User: How does this starting antibody Fv sit on its target, a Tsi6 domain-containing protein from Nitrospirillum?

Target: MSDDDDVHEGVIVPDLIRDALARCRRLREQWPDIATFASVHRQLDYLLKVATDPVADRSRLTDIVIGVQAAREVETIDPDLADLLHTINAWANAWAERLATLK

Starting design: VH: EVQLVESGGGLVQPGKSLKLSCEASGFTDSILQMHWVRQAPGRGLESVAYISYSSGDAKYADAVKGRFTVSRDNAKNLLFLQMNILKSEDTAMYYCARLLHRRSYWGQGTMVTVSS VL: DIQMTQSPSSLPASLGDRVTINCQASQDISIFLNWYQQKPGKAPKLLIYYANNLKDGVPSRFSGSGSGRDSSFTISSLESEDIGSYYCQQSFVYPFTFGPGTKLEIK

Here is the predicted structure of the unmutated complex.
């Protein structure tokens, strides 16, 4: 645990990802033939590990496409889930950019 | 069209309780994460409470921890703020809001005045 | 909690001026910063999200920039309808915190 417990406590990104997962699970039940929701679910599972596990493999952050999927495929079906996906995507991009600058 | 409508404000004496409600409409599903934000007269904006959709997890600003409780009824699209042990510094316009997304929404506010 | 500051606290300006408001966070918040406009007696209105994205319907004279700890908000050419208070707000760590506000007035 770091010396700045307030920063670690209260970070909301894991909560956003859990909310998106819950909503995505309902959409997969309602629309089982739409492969996009399965793809979004897998990416959110990975991102939850990144957000909660300090030793998670972060090399696949550059493979995340949930922002494109939100804009092209999710927005018209569930605009609230699309908003969550855009937010989570922005966080993932910021993390990937940070990793790139460390090289 | 998304609408958030707060109610339950009023004049109340210090030490007493008050319960605020927020009714949400126009979402394609149940409300996701929601916030209560307050603004004392002539002052800036201050977050009060947050509640997630999936787990009902709640977070509170330090000034209200232990005194305020946020809750929700997803089936009815209702958000509540139970305010106990009210103090004069809790006097403010209270807004129901969604702050995390590019589709940020605010209600009109409901005024809470705590005065003897 | 993440402390947010804004400068200036009050900003008198003339129509057509370029106006800049600065915001600073007590720690790195990445791009998770929003800008709001509030008219007297009204709820705040979101103008800019994720530091530099205009919300749909917001005039292009408004812009935002910055990341990490430092962000700014600019109106390229001030119009009379832009009078009001402006707030930055971080959305990275709960409790989400607001800057103290900047009151923009037309001279």
């Amino acid at each position: 645990m770091s010396d700045d417990d307030d920063v670690h406590e209260g970070v909301i990104v894991p909560d956003l990802i859990r909310d998106a997962l819950a909503r995505c699970r309902r959409l997969r039940e309602q629309w089982p033939d739409i492969a996009t929701f399965a793809s979004v679910h897998r990416q959110l599972d990975y991102l939850l590990k990144v957000a909660t596990d300090p030793v998670a493999d972060r090399s696949r952050l550059t493979d995340i496409v949930i922002g494109v999927q939100a804009a092209r495929e999710v927005e018209t079906i569930d605009p609230d889930l699309a908003d969550l996906l855009h937010t989570i995507n922005a966080w993932a991009n910021a993390w990937a950019e940070r990793l790139a600058t460390l090289k | 069209e998304v609408q958030l409508v707060e109610s339950g404000g009023g004049l109340v004496q210090p030490g007493k309780s008050l319960k605020l409600s927020c009714e949400a409409s126009g979402f394609t599903d149940s409300i996701l994460q929601m916030h209560w934000v307050r603004q004392a007269p002539g002052r800036g904006l201050e977050s009060v409470a947050y509640i997630s959709y999936s787990s009902g997890d709640a977070k509170y600003a330090d000034a209200v921890k232990g005194r305020f409780t946020v809750s929700r009824d997803n089936a009815k699209n209702l958000l509540f703020l139970q305010m106990n042990i009210l103090k004069s510094e809790d006097t403010a316009m209270y807004y129901c809001a969604r702050l995390l997304h590019r589709r940020s929404y605010w209600g009109q506010g409901t005024m809470v005045t705590v005065s003897s | 909690d993440i402390q947010m500051t804004q400068s200036p606290s009050s900003l008198p300006a003339s129509l057509g001026d370029r106006v800049t408001i600065n915001c600073q966070a007590s720690q790195d918040i990445s791009i998770f910063l929003n800008w709001y406009q509030q008219k007297p007696g009204k709820a705040p209105k979101l103008l800019i999200y994720y530091a530099n994205n205009l919300k749909d319907g917001v005039p292009s004279r408004f812009s935002g920039s910055g990341s990490g700890r430092d962000s700014s908000f600019t109106i390229s050419s001030l119009e009379s309808e832009d009078i009001g208070s402006y707030y930055c707000q971080q959305s990275f760590v709960y409790p989400f915190t607001f800057g103290p506000g900047t009151k923009l007035e037309i001279k």

Model: It lies across a mostly helical surface. Numbering each chain sequentially, heavy-chain CDR-H1 and CDR-H2 meet target Asp19, Arg23 and Arg26, while the arginines of CDR-H3 pair with an acidic patch of target Glu75, Asp80 and Asp83. The light-chain loops cover target Gly10 to Ile12 and the helical face from Thr87 to Arg98. These structures, like every gain, loss or neutral effect here, are computed estimates rather than measurements.

User: What is your verdict on threonine in place of heavy-chain Ser52: a help, a hindrance, or neither?

Model: A predicted help. Serine only grazes target Asp19, whereas threonine rests against target Asp15, which also gains a hydrogen bond from heavy-chain Tyr50. The extra methyl group may improve the fit. This candidate becomes the incumbent, the best design so far and the base for further edits.

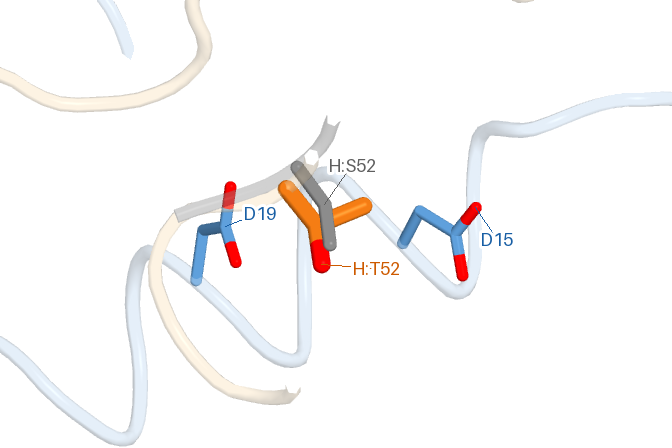
Threonine in place of heavy-chain Ser52 near target Asp15 and Asp19, with the old side chain gray, the new orange and target residues blue. Throughout, dashed lines are the polar contacts of just the one model drawn; the text follows the consensus of the predictions, so the two can differ.

User: With glutamate in place of heavy-chain Tyr53, how well does it bind?

Model: Less well, by prediction. Tyrosine lies against target Asp19, Ala22 and Arg23 and hydrogen-bonds to Arg26. Glutamate keeps only the backbone hydrogen bond to Asp19, so a negative charge near those arginines seems a poor substitute for the ring. The incumbent stays.

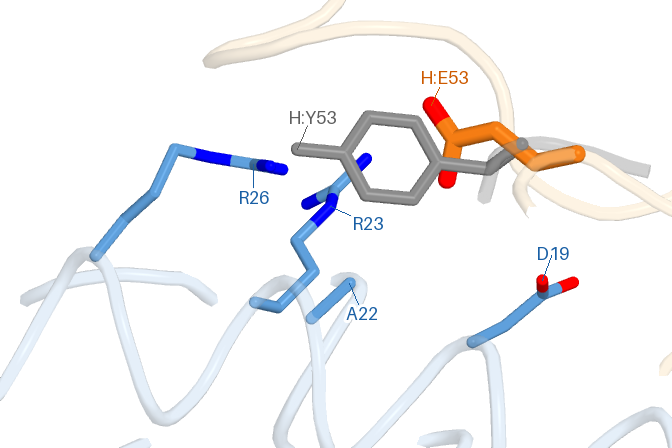
Glutamate in place of heavy-chain Tyr53, with target Asp19, Ala22, Arg23 and Arg26.

User: Is binding better with tryptophan in place of light-chain Phe92, or not?

Model: Not better; it is predicted to be about the same. The larger ring trades target Val11 for Trp91 and Ala94, perhaps an even exchange of nonpolar surface. The edit is not kept.

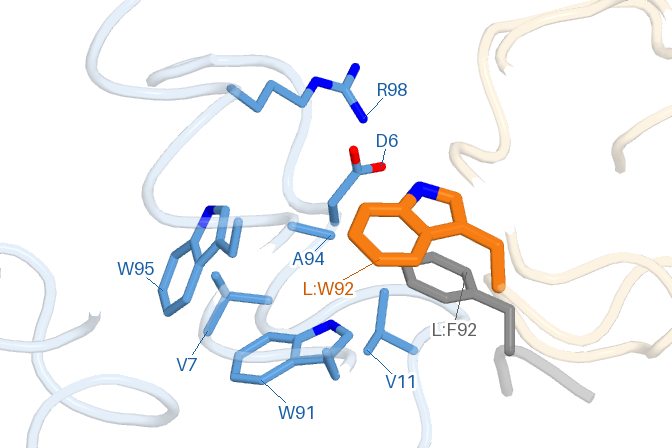
Tryptophan in place of light-chain Phe92, with target Val11, Trp91 and Ala94.

User: Combine tryptophan in place of light-chain Phe92 with tyrosine in place of heavy-chain His101 and lysine in place of heavy-chain Arg102. Does that favor binding or disfavor it?

Model: The prediction favors it. Histidine's hydrogen bond to target Thr87 gives way to tyrosine lying against Asp83 and His86. Lysine keeps arginine's salt bridge to target Glu75 but not to Asp83, while heavy-chain Arg103 shifts a bridge from target Asp80 to Glu75. Tryptophan leaves target Val11 to span Trp91, Ala94 and Arg98.

Since tryptophan alone is neutral, the gain presumably needs at least one heavy-chain edit, but their shares are unknown. All three carry forward in the new incumbent.

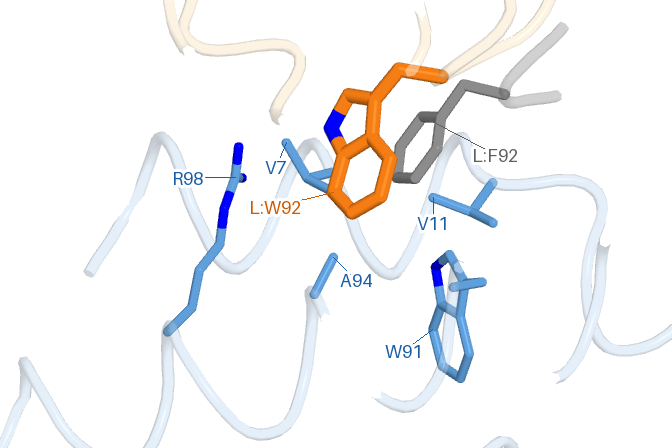
Tryptophan in place of light-chain Phe92, with target Val11, Trp91, Ala94 and Arg98.

User: Is binding enhanced by tryptophan in place of heavy-chain Thr52?

Model: No, predicted binding is diminished. Threonine touches only target Asp15; tryptophan hydrogen-bonds to it and also reaches Ile12 and Leu16. However, heavy-chain Tyr50 and Gln33 lose their hold on those nonpolar residues, suggesting that the bulky ring displaces its neighbors. Threonine stays.

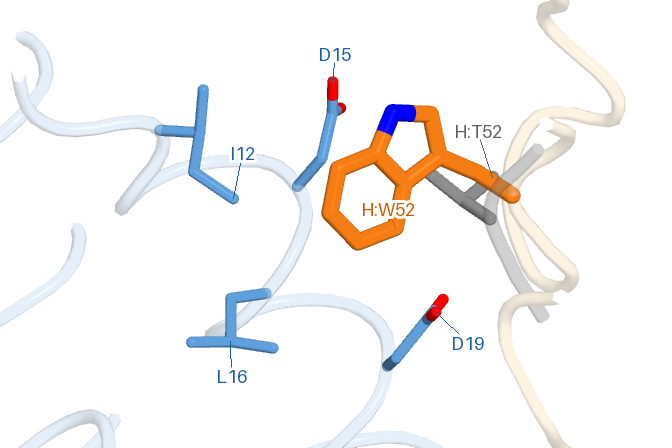
Tryptophan in place of heavy-chain Thr52, with target Ile12, Asp15 and Leu16.

User: Histidine in place of both heavy-chain Tyr101 and Lys102, with serine in place of light-chain Asp28: help, hindrance, or neither?

Model: A computed hindrance. Both histidines hydrogen-bond to target Asp83, but lysine's salt bridge to target Glu75 disappears, as does aspartate's to target Arg98. The new bonds may not repay the lost charge pairs, though no edit is isolated. The incumbent holds.

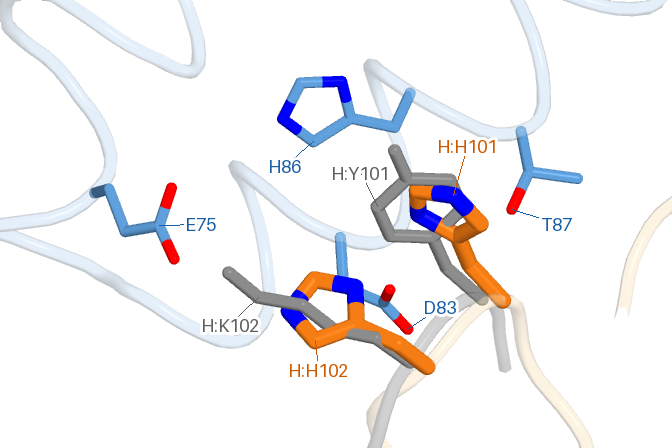
Histidine in place of heavy-chain Tyr101 and Lys102, with target Glu75, Asp83 and His86.

User: How well does it bind with threonine in place of heavy-chain Arg98?

Model: Probably less well, the prediction says. Arginine forms salt bridges with target Asp80 and Asp83, while threonine makes no lasting contact. This acidic patch appears to reward a long, positive side chain, and arginine is retained.

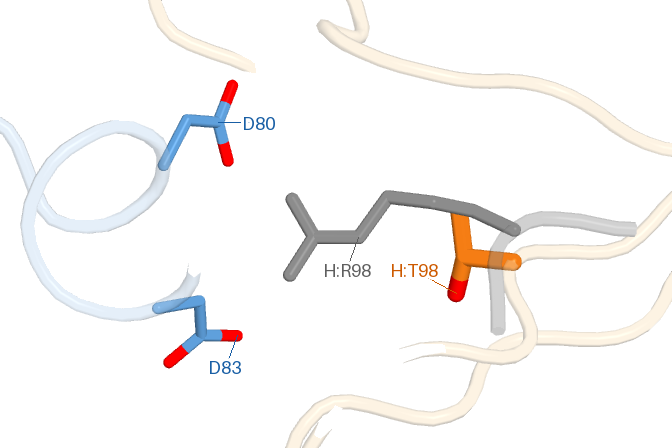
Threonine in place of heavy-chain Arg98, with target Asp80 and Asp83.

User: Is binding better with arginine in place of heavy-chain Leu100, proline in place of heavy-chain Tyr101 and asparagine in place of light-chain Phe32?

Model: No, it is predicted to be far worse. Arginine exchanges leucine's nonpolar contact with target Leu84 for a salt bridge to Asp80. Proline keeps target Asp83 but loses His86, and asparagine gives up phenylalanine's contacts with target Ala90, Trp91 and Ala94. The antibody also shifts on the target, possibly because proline constrains the loop, though any of the edits could contribute. None is kept.

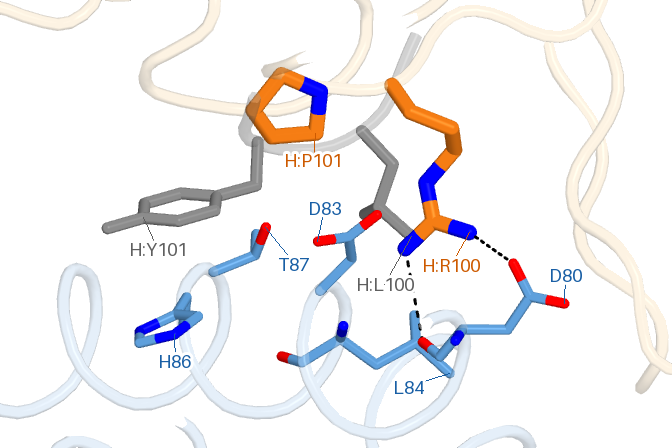
Arginine and proline in place of heavy-chain Leu100 and Tyr101, with target Asp80, Asp83, Leu84 and His86.

User: Take tryptophan in place of heavy-chain Phe27, aspartate in place of heavy-chain Arg103 and lysine in place of light-chain Ser30. Is binding favored or disfavored?

Model: Strongly disfavored, as modelled. Arginine's salt bridges to target Glu75 and Asp83 vanish, leaving aspartate beside the negative Asp83. Lysine presses closer than serine to the positive target Arg98, and tryptophan loosens phenylalanine's contact with target Asp80. Repulsion between like charges plausibly contributes on both chains. The incumbent stands.

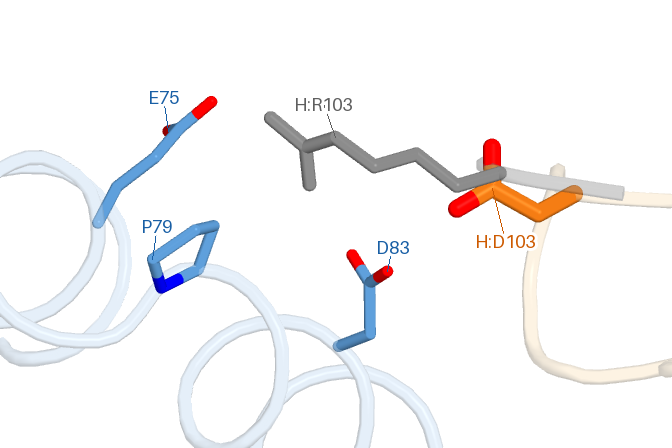
Aspartate in place of heavy-chain Arg103, with target Glu75, Pro79 and Asp83.

User: Does valine in place of light-chain Phe32 enhance binding?

Model: No, predicted binding is essentially unaltered. Phenylalanine covers target Ala90, Trp91 and Ala94, while valine merely brushes Ala90. The local contacts don't explain this tolerance, although heavy-chain Ile31 gains contacts that might compensate. The incumbent keeps phenylalanine.

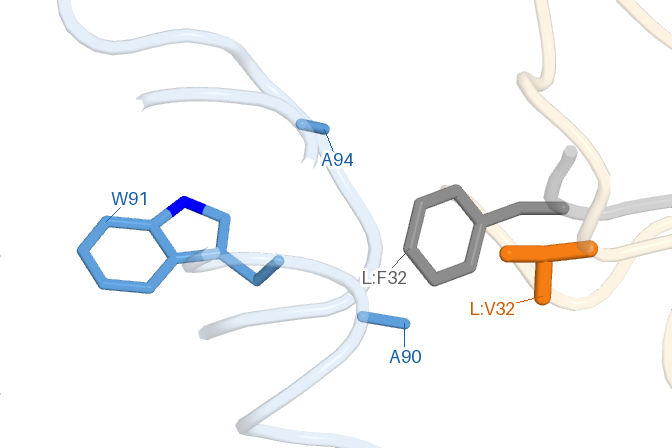
Valine in place of light-chain Phe32, with target Ala90, Trp91 and Ala94.

User: What is your verdict on a heavy-chain candidate with glutamine in place of Leu32, valine in place of Tyr50 and lysine in place of Thr52?

Model: A large predicted hindrance. Leucine nestles among target Arg23, Asp80 and Leu84, whereas glutamine only skims the first two. Valine loses tyrosine's contact with target Ile12, and lysine, despite its charge, hardly meets threonine's partner, target Asp15. Poorer packing is the likely cause, with no single edit identifiable as responsible. The incumbent remains.

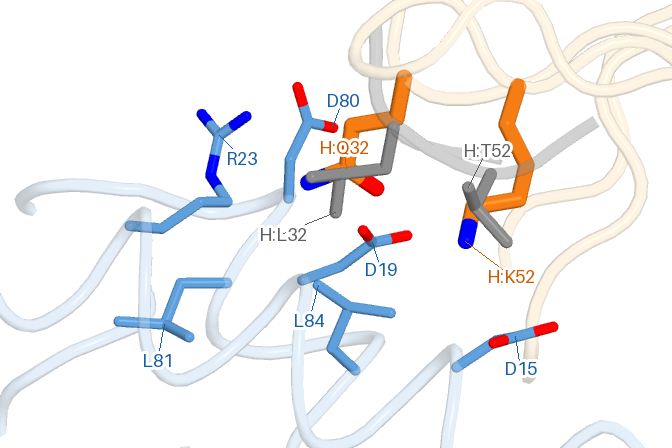
Glutamine and lysine in place of heavy-chain Leu32 and Thr52, with target Asp15, Arg23, Asp80 and Leu84.

User: How well does it bind with arginine in place of heavy-chain Ser54, phenylalanine in place of light-chain Tyr50 and isoleucine in place of light-chain Val93?

Model: It is expected to bind about as well as before. Arginine loses serine's hydrogen bonds to target Asp19. Phenylalanine, lacking the hydroxyl, cannot hydrogen-bond to target Thr87 but rests against it and Ala90. Isoleucine keeps target Gly10 and loses Val11. These changes may be individually cheap or may offset one another. The incumbent is unchanged.

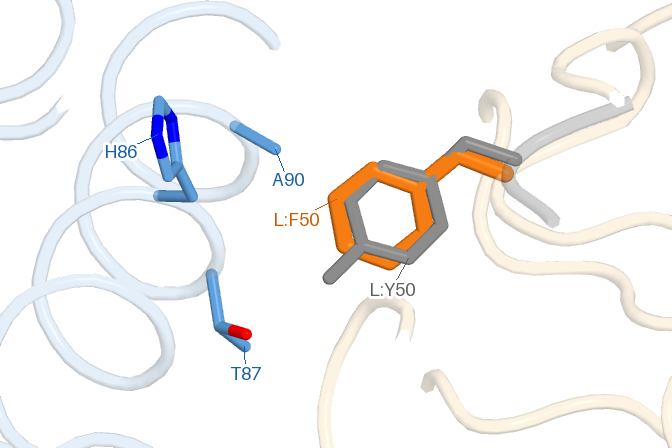
Phenylalanine in place of light-chain Tyr50, with target His86, Thr87 and Ala90.

User: Is binding better after heavy-chain edits putting arginine in place of Tyr50, threonine in place of Tyr53 and asparagine in place of Tyr101?

Model: No, the prediction is far worse. In the incumbent, these tyrosines cover target Ile12, Asp19, Ala22, Asp83 and His86. The candidate cannot be placed reliably on the target, so its contacts are unknown. Losing so much aromatic surface is a plausible cause, and the tyrosines stay.

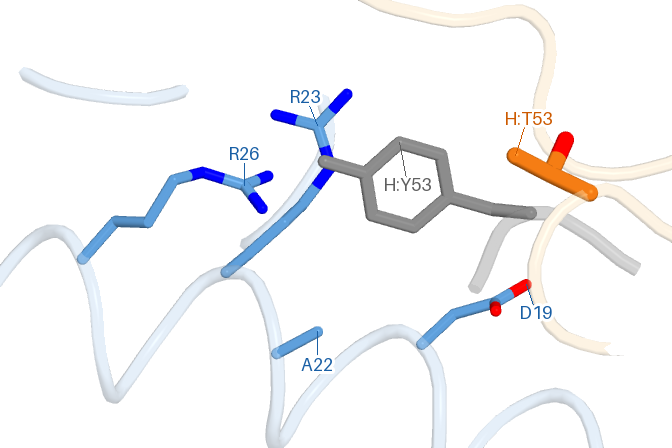
Threonine in place of heavy-chain Tyr53, with target Asp19, Ala22, Arg23 and Arg26.

User: Do heavy-chain edits putting isoleucine in place of Tyr53, serine in place of Arg98 and alanine in place of Tyr101 favor binding or disfavor it?

Model: They are predicted to disfavor it greatly. Isoleucine loses tyrosine's hydrogen bond to target Arg26 and scarcely reaches Asp19. Serine forfeits the salt bridges to target Asp80 and Asp83, and alanine loses target His86 and only grazes Asp83 and Thr87. The smaller side chains seem to weaken several anchors at once. The incumbent holds.

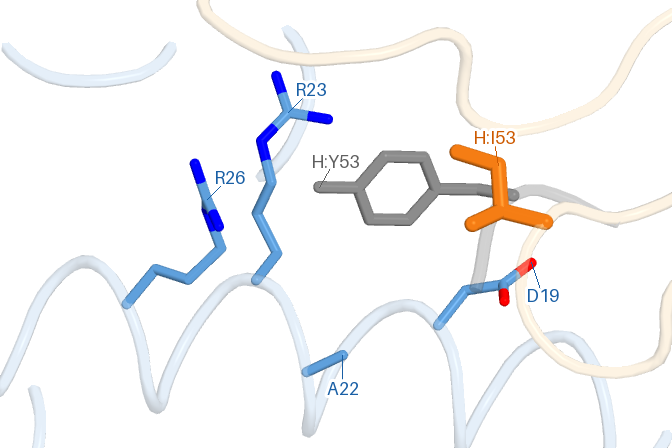
Isoleucine in place of heavy-chain Tyr53, with target Asp19, Ala22, Arg23 and Arg26.

User: Is binding enhanced by asparagine in place of heavy-chain Thr52?

Model: No, computed binding is diminished. Threonine's close contact with target Asp15 becomes a faint touch on Asp15 and Asp19. With serine and tryptophan also behind it, threonine's compact, branched shape appears to suit this space, so it stays.

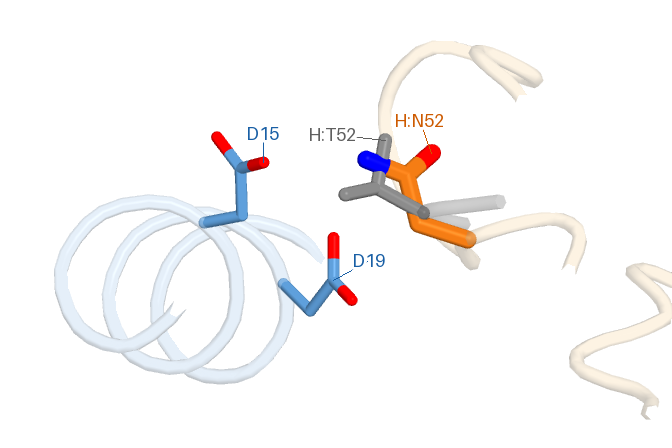
Asparagine in place of heavy-chain Thr52, with target Asp15 and Asp19.

User: How well does it bind with only isoleucine in place of heavy-chain Tyr53?

Model: Less well, by prediction. Tyrosine's contact with target Ala22 and its hydrogen bonds to Asp19 and Arg26 go, leaving a glancing touch on Asp19. Neither nonpolar isoleucine nor charged glutamate matches it, suggesting that a broad ring with a polar tip fits this helix. The incumbent keeps tyrosine.

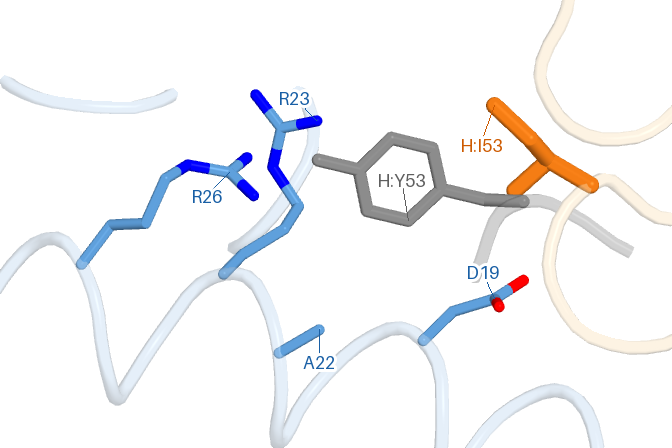
Isoleucine in place of heavy-chain Tyr53, beside target Asp19, Ala22 and Arg26.

User: Is binding better with heavy-chain edits putting valine in place of Asp29, tryptophan in place of Leu32 and arginine in place of Lys59?

Model: No, it is modelled as much worse. Valine cannot make aspartate's salt bridges to target Arg23 and Arg26. Tryptophan keeps target Asp80 but loses Arg23 and Leu84, and arginine leaves lysine's partner, target Ile12, to brush Asp15. Both lost charge pairing and poorer fit could contribute. None carries forward.

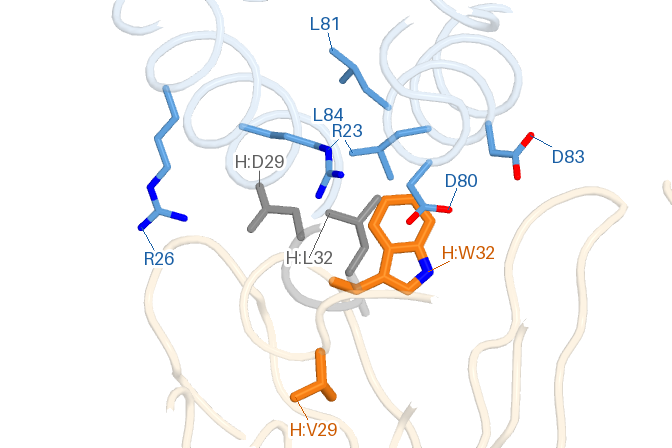
Valine and tryptophan in place of heavy-chain Asp29 and Leu32, with target Arg23, Arg26, Asp80 and Leu84.

User: Does arginine in place of light-chain Phe96 favor binding or disfavor it?

Model: It disfavors predicted binding. Phenylalanine sits against target Ile12, while arginine finds no stable partner, probably because a charged group suits this nonpolar spot poorly. The incumbent stays.

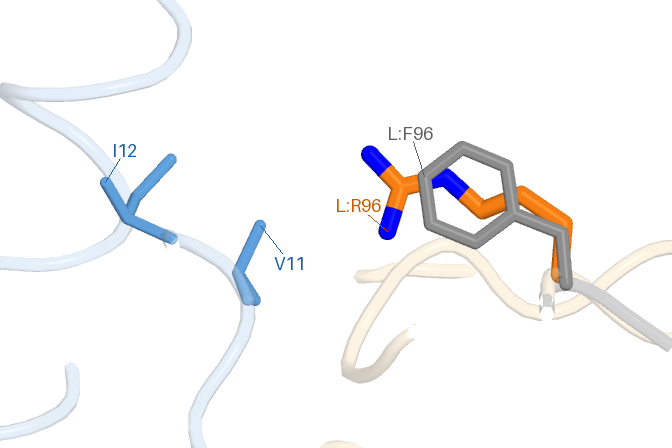
Arginine in place of light-chain Phe96, with target Val11 and Ile12.

User: Which design is best overall?

Model: The incumbent with heavy-chain Thr52, Tyr101 and Lys102 and light-chain Trp92. It is predicted to bind far better than the start, with moderate confidence in its modelled interface.

Final design: VH: EVQLVESGGGLVQPGKSLKLSCEASGFTDSILQMHWVRQAPGRGLESVAYITYSSGDAKYADAVKGRFTVSRDNAKNLLFLQMNILKSEDTAMYYCARLLYKRSYWGQGTMVTVSS VL: DIQMTQSPSSLPASLGDRVTINCQASQDISIFLNWYQQKPGKAPKLLIYYANNLKDGVPSRFSGSGSGRDSSFTISSLESEDIGSYYCQQSWVYPFTFGPGTKLEIK

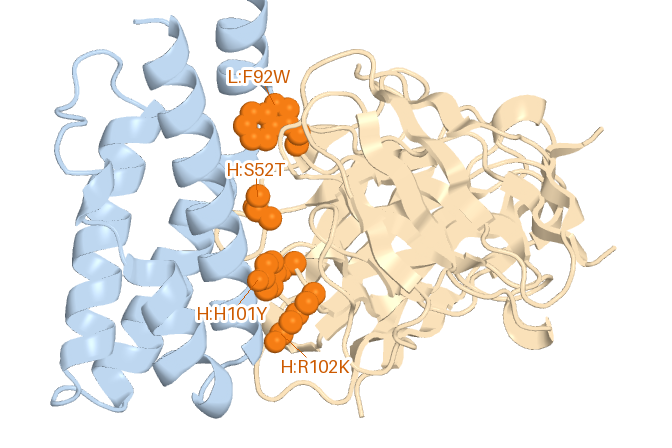
The final complex, with the target pale blue, the binder pale orange and side chains that differ from the start as orange spheres.

User: What does this target want from a binder?

Model: The predictions favor matched charges and close packing. Single edits give the clearest evidence: heavy-chain Arg98 reaching target Asp80 and Asp83, aromatic heavy-chain Tyr53 along target Asp19 to Arg26, compact heavy-chain Thr52 against target Asp15, and nonpolar light-chain Phe96 on target Ile12.

Combined edits suggest, less certainly, positive heavy-chain Lys102 and Arg103 at the acidic patch, and negative heavy-chain Asp29 and light-chain Asp28 opposite the target's arginines. They also support leucine at heavy-chain position 32 and rings at heavy-chain positions 50 and 101. Light-chain positions 32 and 92 appear more tolerant of nonpolar swaps.

The predictions argue against bringing like charges together, putting charge in place of the ring on target Ile12, shrinking the heavy-chain anchors, or adding bulk that gains contacts at its neighbors' expense.